# Designing a nanobody against a YheU family protein

Target, a YheU family protein from a Gammaproteobacteria bacterium: MSEKNTDTPPNNLIIPYTSLSDLALTGIIDEYISRDSSFQDGTLQVKRERVLQGLKNNDLLINYSVREQSTNIRTRLEMSEHL

Starting nanobody, numbered sequentially along its chain: QVQLVESGGGSVQAGGSLRLSCAASGNISSIFAMGWFRQAPGKEREGVAALLVAVGYRYYADSVKGRFTVSLDNAKNTVYLQMNSLKPEDTALYYCAATEVAVRSPLLRTEQYDYWGQGTQVTVSA

The predicted pose of the binder on its target:
Amino acid sequence: MSEKNTDTPPNNLIIPYTSLSDLALTGIIDEYISRDSSFQDGTLQVKRERVLQGLKNNDLLINYSVREQSTNIRTRLEMSEHL
Amino acid sequence: QVQLVESGGGSVQAGGSLRLSCAASGNISSIFAMGWFRQAPGKEREGVAALLVAVGYRYYADSVKGRFTVSLDNAKNTVYLQMNSLKPEDTALYYCAATEVAVRSPLLRTEQYDYWGQGTQVTVSA
């Protein structure tokens, strides 16, 4: 079977959160929390749990941007607009 | 901590092939990405290939695309660099590298990586 995907490589890759070490996952989550003012109440631990629950129920996704070579968290809706 | 040991270097004529291995040990489940770098005498260390472990995505330097392939054997915790159609310009000391962090920097940049092997020499004669 040809492995050639002759299409343009996708600019975004979904990383399953279950495939990441605790260190990598927590770092990504904490960065997301620090950038998003919608987390106005609660301790850092409460905010982490809310994000983790979003990942668990597929409301949130971890994305790797191939062009920017960076990770970010996006909502499922945001990802469907860019696909 | 992660420890990395390279092997498989040697001498080969131009047009030949070599496969380098990088065995990882220690806290290997924490690895986010692995890379291969090389340094020729009098030159700076440059990225050759990298692997984003969670999704298997592979980056290659333009100078090696189509000739080199990076791969991972999860059972042996070993990353390989298959080098085909070797040229004298590929002569260098090759290093394996690993990072535990998901940082925002190119995977072919040395600054991304904290763990390094000792290097294995590849010599390609005309």
């Amino acid at each position: 079977m040809s492995e050639k995907n002759t299409d343009t490589p996708p600019n975004n890759l979904i990383i399953p959160y279950t495939s990441l070490s605790d260190l990598a996952l927590t770092g990504i989550i904490d960065e997301y929390i620090s950038r998003d003012s919608s987390f106005q109440d609660g301790t850092l631990q409460v905010k982490r749990e809310r994000v983790l629950q979003g990942l668990k129920n597929n409301d949130l996704l971890i994305n790797y941007s191939v062009r920017e070579q960076s990770t970010n968290i996006r909502t499922r809706l945001e990802m469907s607009e860019h696909l | 901590q992660v420890q990395l040991v390279e092997s498989g270097g040697g001498s080969v004529q131009a047009g030949g092939s070599l496969r380098l291995s990088c065995a990882a040990s220690g806290n290997i489940s924490s690895i986010f990405a692995m890379g291969w770098f090389r340094q020729a005498p009098g030159k700076e260390r440059e990225g050759v290939a990298a692997l984003l472990v969670a999704v298997g995505y592979r980056y290659y330097a333009d100078s090696v695309k189509g000739r080199f392939t990076v791969s991972l054997d999860n059972a042996k915790n070993t990353v390989y660099l298959q080098m085909n159609s070797l040229k004298p310009e590929d002569t260098a000391l090759y290093y394996c590298a690993a990072t535990e962090v998901a940082v925002r920097s190119p995977l072919l940049r040395t600054e991304q990586y904290d763990y390094w092997g000792q290097g294995t020499q590849v010599t390609v004669s005309a």

Every structure and outcome described here was computed rather than measured.

## Candidate 1

In the nanobody's CDR1, Ser29 and Phe32 both became His. Ser29 had grazed target Ser21, while Phe32 had rested against target Leu20 and Thr71. The modelled interaction became much weaker, with no reliable binding pose. A polar imidazole may suit Leu20 poorly, although the two replacements could not be judged separately.

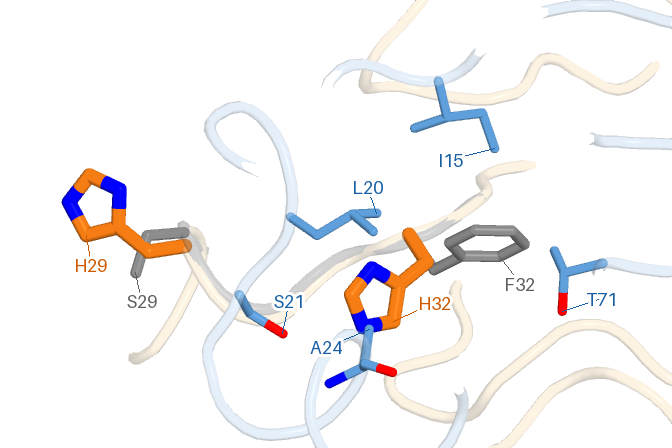
Phe32 to His and Ser29 to His, overlaid on the earlier pose near target Leu20, Ser21 and Thr71, with old side chains gray, new ones orange and target residues blue. Only one of the repeated predictions is pictured each time, with dashes for its possible hydrogen bonds; the description keeps to bonds found in a majority of the models.

## Candidate 2

Ser29, at the fringe of the interface, was changed to Ala. Predicted affinity held about level, and the starting design remained the running best. Alanine brushed target Ser21 just as serine had, suggesting that the hydroxyl contributed little.

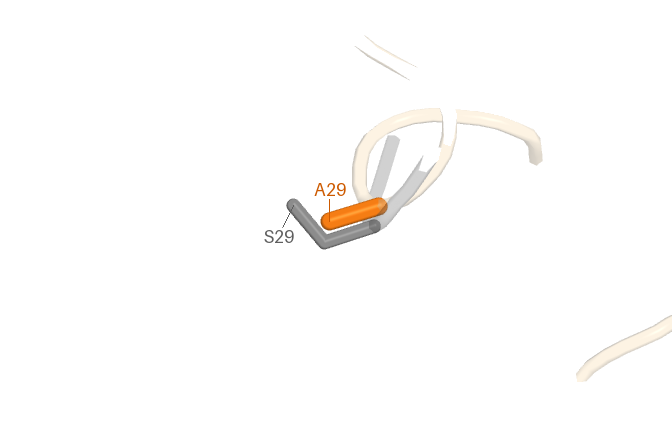
Ser29 to Ala, with no target residue near enough to draw.

## Candidate 3

Phe32 to Glu was combined with Pro106 to Phe and Leu108 to Asn in CDR3. Phe32 had touched target Leu20 and Thr71, Pro106 had touched target Gln69, and Leu108 had lacked a steady partner. This candidate ranked lower and could not be placed reliably. A carboxylate against a hydrophobic surface was one possible cause.

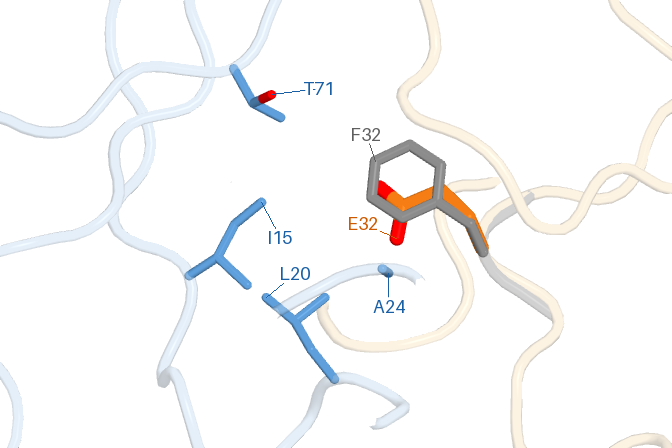
Phe32 to Glu, overlaid on the earlier pose near target Leu20 and Thr71.

## Candidate 4

Phe32 to Arg was the sole replacement, again beside target Leu20 and Thr71. The calculation strongly disfavored it and gave no dependable pose. A flexible, charged side chain probably could not reproduce the ring's nonpolar fit.

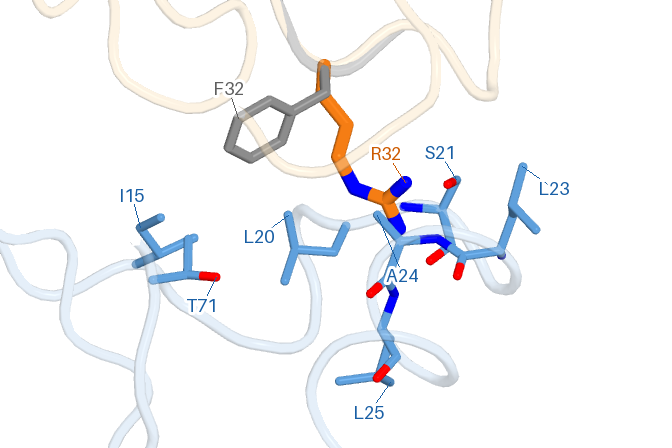
Phe32 to Arg, overlaid on the earlier pose among target Leu20, Ala24 and Thr71.

## Candidate 5

Leu107 in CDR3, whose backbone had hydrogen-bonded to target Gln69, became Asn. Predicted affinity decreased, and the pose became uncertain. Asparagine could in principle make the same backbone bond, so leucine's nonpolar side chain probably mattered too.

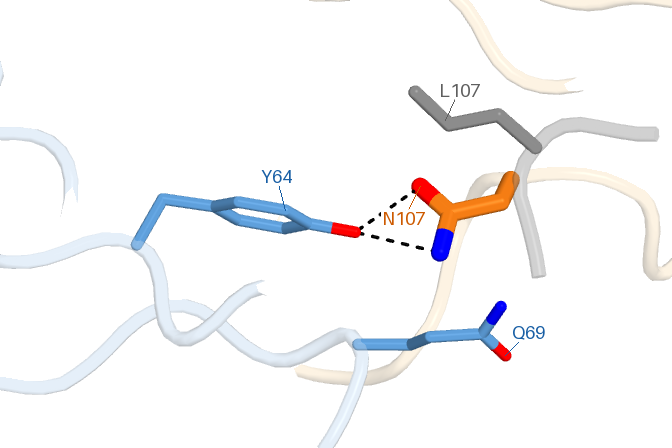
Leu107 to Asn, near target Tyr64 and Gln69.

## Candidate 6

Tyr59 to Ser in CDR2 accompanied Leu107 to His. Tyr59 had contacted target Tyr64, Val66 and Gln69 and hydrogen-bonded to the Val66 backbone; Leu107 had bonded to Gln69. The modelled interaction got weaker, and no convincing arrangement emerged. Both replacements reduced hydrophobic surface, and either could have been responsible.

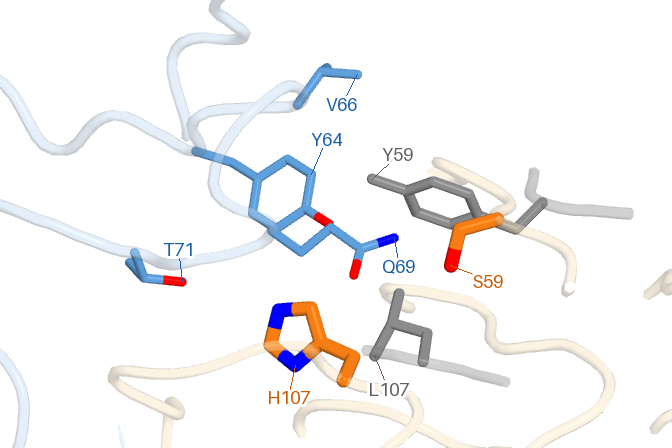
Leu107 to His and Tyr59 to Ser, near target Tyr64, Val66 and Gln69.

## Candidate 7

Asp114, a CDR3 residue with no steady target contact, became Ser. Predicted affinity increased, making this candidate the running best.

Ser114 also stayed off the target, but contacts shifted elsewhere. Nanobody Tyr57 and Val103 now met target Tyr64, and nanobody Ala102 reached target Thr71, while nanobody Tyr59 withdrew from Tyr64 and Gln69. Removing the charge may have let CDR3 settle differently.

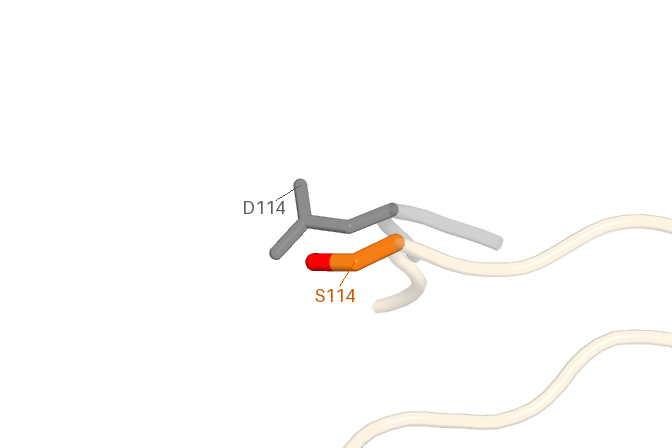
Asp114 to Ser, with no target residue within drawing range.

## Candidate 8

Tyr59 to Phe was paired with Leu107 to Tyr. In the running best, Tyr59 had no persistent contact, whereas Leu107 lay against target Tyr64 and kept its backbone bond to target Gln69. The pair ranked far lower and lacked a trustworthy pose. A bulky ring at 107 may have crowded Tyr64, though the loss of the hydroxyl at 59 could also have contributed.

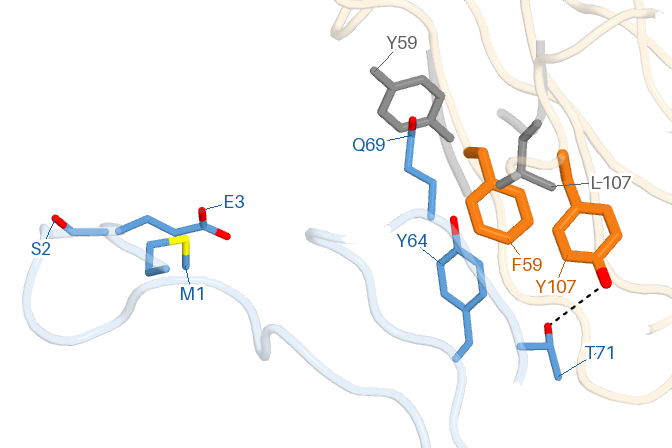
Leu107 to Tyr and Tyr59 to Phe, near target Tyr64, Gln69 and Thr71.

## Candidate 9

Leu52 to Gln in CDR2 came with Pro106 to Tyr. The old residues had leaned on target Tyr64 and Gln69, respectively. Predicted affinity fell steeply, leaving the docking unresolved. Either a polar amide beside the Tyr64 ring or extra bulk at 106 might have disrupted the fit.

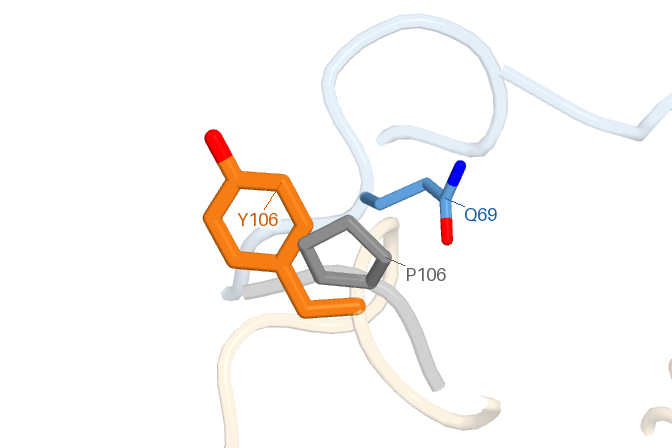
Pro106 to Tyr, overlaid on the earlier pose beside target Gln69.

## Candidate 10

Three loops changed together: Ser30 to Glu, Arg58 to Thr and Pro106 to Gly. Ser30 had skimmed target Ser21, Arg58 had made no lasting contact, and Pro106 had pressed against target Gln69. The modelled interaction became much stronger, and all three replacements entered the running best.

Glu30 made fuller contact with Ser21, Thr58 remained off the target, and Gly106 only grazed Gln69. Nanobody Phe32 exchanged target Thr71 for Ala24. The longer glutamate and a more flexible CDR3 may have improved the seating, but no single replacement could be credited.

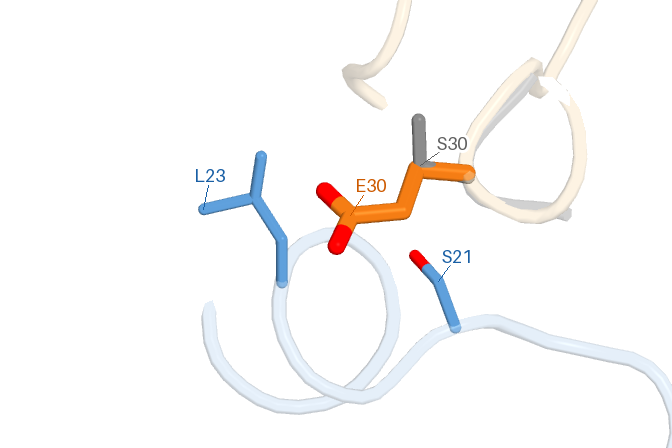
Ser30 to Glu, beside target Ser21 and Leu23.

## Candidate 11

Val103 in CDR3 became Pro. The valine had contacted target Tyr64, and its backbone had hydrogen-bonded to target Thr71, including pairing with that residue's backbone. The candidate was heavily disfavored by the calculation.

Pro103 kept the Tyr64 contact and the backbone pairing, and nanobody Gly106 gained a backbone bond with target Gln69. However, the other bond to Thr71 disappeared. Proline has no amide hydrogen to donate, which probably explained that loss.

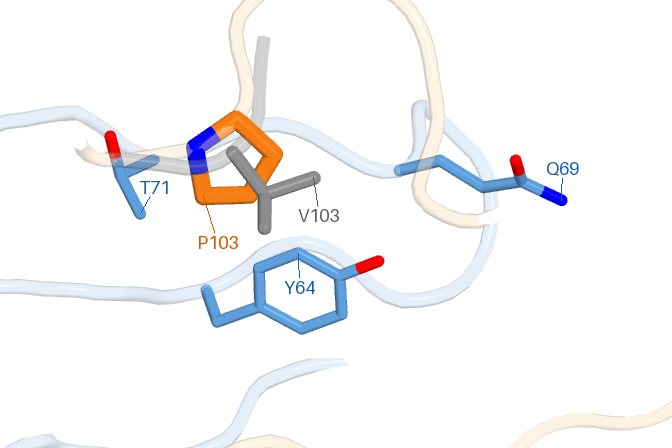
Val103 to Pro, near target Tyr64, Gln69 and Thr71.

## Candidate 12

The replacements were Tyr57 to Arg, Arg104 to Lys and Ser105 to Ala. Tyr57 had spanned target Leu13, Tyr64 and Val66, Arg104 had lain against target Glu31, and Ser105 had brushed target Gln69. Predicted affinity dropped sharply, and no credible pose remained. Putting a charge on Tyr57's hydrophobic patch was a plausible cause, though it was not tested alone.

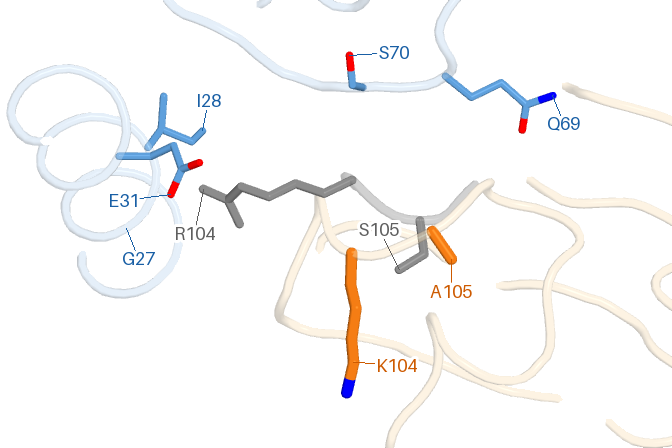
Arg104 to Lys and Ser105 to Ala, overlaid on the earlier pose near target Glu31, Gln69 and Ser70.

## Candidate 13

Arg104, the neighbor of target Glu31, became Asn. The ranking was essentially unchanged, and the running best kept its arginine. Asn104 gave up Glu31 but hydrogen-bonded to the backbone of target Thr71. One contact apparently compensated for the other, so a positive charge seemed dispensable here.

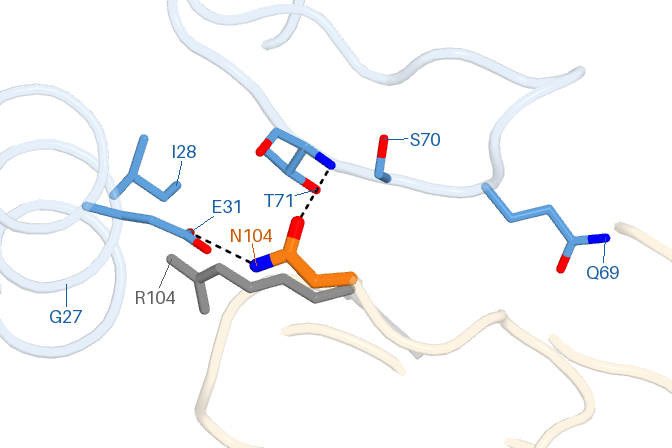
Arg104 to Asn, near target Glu31, Ser70 and Thr71.

## Candidate 14

Arg104 to Pro altered the same position beside target Glu31. The modelled interaction weakened greatly, and the nanobody had no well-defined placement. Since asparagine had been tolerated, the likely problem was proline's constraint on the backbone next to the bonds made by nanobody Val103.

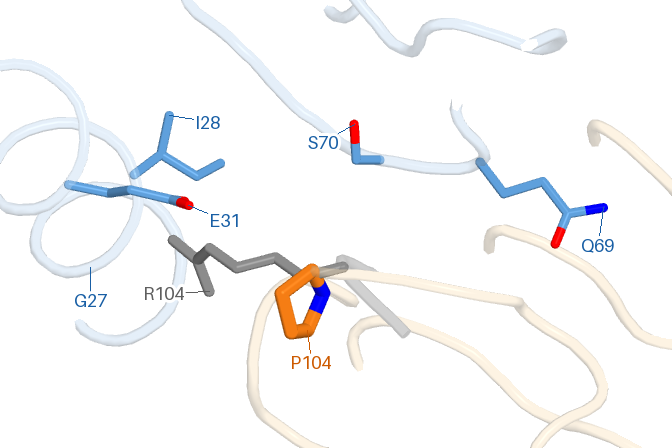
Arg104 to Pro, near target Ile28, Glu31 and Ser70.

## Candidate 15

Phe32 to Leu, Leu107 to Ala and Leu108 to Tyr were made together. Phe32 had covered target Leu20 and Ala24, Leu107 had engaged target Tyr64 and Gln69, and Leu108 had only skirted Gln69. The candidate ranked much lower, without a reliable pose. Smaller side chains at 32 and 107 may have left gaps despite remaining nonpolar.

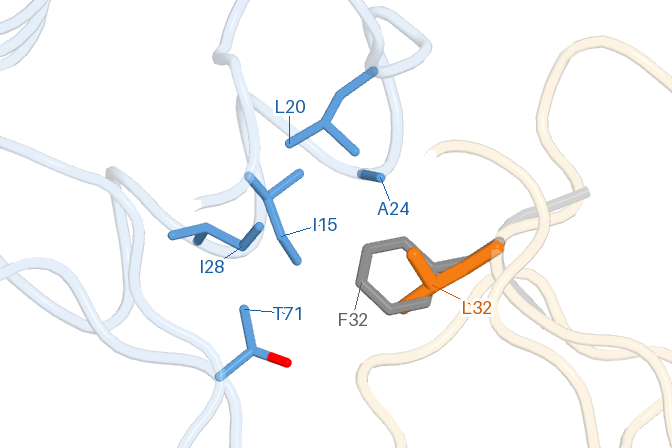
Phe32 to Leu, overlaid on the earlier pose near target Leu20, Ala24 and Ile28.

## Candidate 16

Glu30 to Ser and Gly106 to Pro restored two starting residues while retaining Thr58. Glu30 had rested on target Ser21, and Gly106 had lightly touched target Gln69. Predicted affinity decreased greatly.

Pro106 regained its Gln69 contact, but Ser30 scarcely reached Ser21, and nanobody Phe32 lost target Ala24. Thr58 alone therefore seemed insufficient for the gain in candidate 10, which depended on Glu30, Gly106 or both.

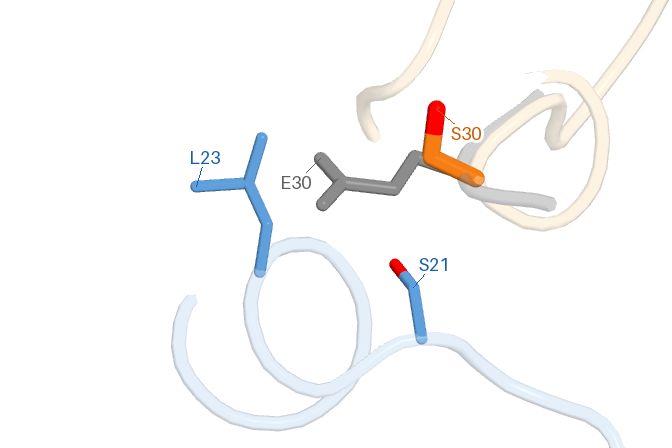
Glu30 to Ser, beside target Ser21 and Leu23.

## Candidate 17

Phe32 to Tyr added a hydroxyl to the ring lying against target Leu20 and Ala24. The calculation strongly disfavored this replacement and found no secure pose. The site probably offered neither room nor a bonding partner for the hydroxyl.

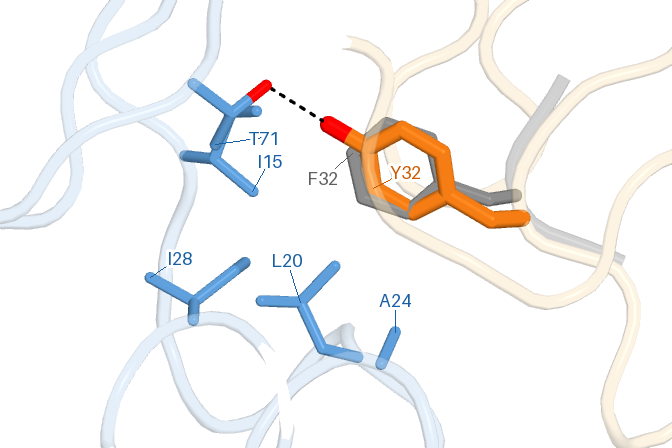
Phe32 to Tyr, among target Leu20, Ala24 and Ile28.

## Candidate 18

Phe32 to Tyr was combined with Leu108 to Tyr, changing the contact with target Leu20 and Ala24 and the marginal one with target Gln69. The modelled interaction was far weaker than that of the running best, and the pose was uncertain. Tyr32 alone had been enough for such a loss, so little could be inferred about position 108.

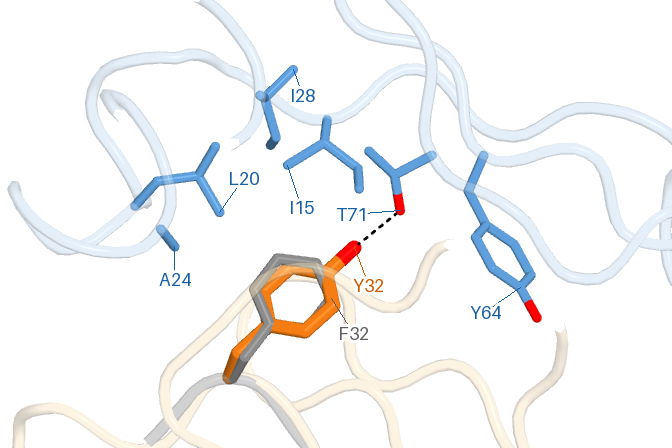
Phe32 to Tyr, near target Leu20, Ala24, Ile28 and Thr71.

## Candidate 19

Val55 to Ile in CDR2 was paired with Glu100 to Leu in CDR3. Val55 had contacted target Ile15, and Glu100 had contacted target Leu23. The calculation favored this candidate, which became the running best.

Ile55 reached target Leu13 as well as Ile15, and Leu100 kept the Leu23 contact. Both plausibly improved hydrophobic matching, one by adding a carbon and the other by removing a charge, but their contributions were not separated.

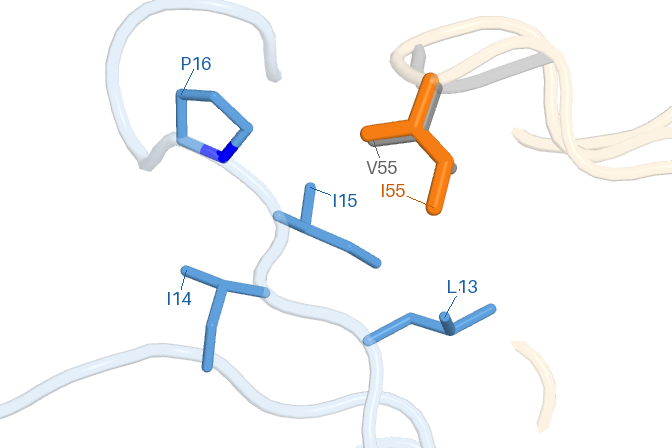
Val55 to Ile, beside target Leu13 and Ile15.

## What the target favors

Candidate 19 was the best overall, ranking far above the start with a confidently predicted interface. It carried Glu30, Ile55, Thr58, Leu100, Gly106 and Ser114.

Final nanobody: QVQLVESGGGSVQAGGSLRLSCAASGNISEIFAMGWFRQAPGKEREGVAALLVAIGYTYYADSVKGRFTVSLDNAKNTVYLQMNSLKPEDTALYYCAATLVAVRSGLLRTEQYSYWGQGTQVTVSA

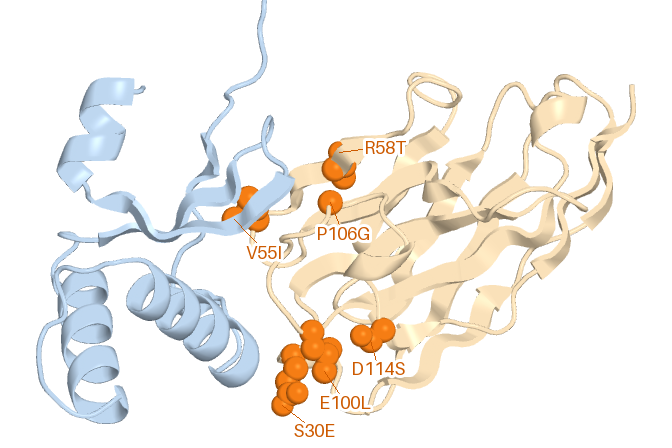
The final complex, with the target pale blue, the nanobody pale orange and the side chains that differ from the start as orange spheres.

The predictions favored closely fitted nonpolar side chains. Nanobody Phe32 covered target Leu20 and Ala24, and every candidate that replaced it ranked lower. Nanobody Leu52, Tyr57, Val103 and Leu107 gathered around target Tyr64, with Tyr57 extending to Leu13 and Val66. Nanobody Ile55 met target Leu13 and Ile15, Leu100 met Leu23, and the small Ala102 met Ile28 and Thr71.

Among polar contacts, the calculation favored keeping the backbone bonds from nanobody Val103 to target Thr71 and from nanobody Leu107 to target Gln69. Nanobody Arg104 formed a salt bridge with target Glu31 in the final model, although Asn had served about equally well earlier. Glu30 beside target Ser21 was favored together with Gly106, as was Ser over Asp at nanobody position 114.

The predictions argued against proline at nanobody positions 103 and 104, a charge or even an added hydroxyl at 32, and a polar substitute for Leu107.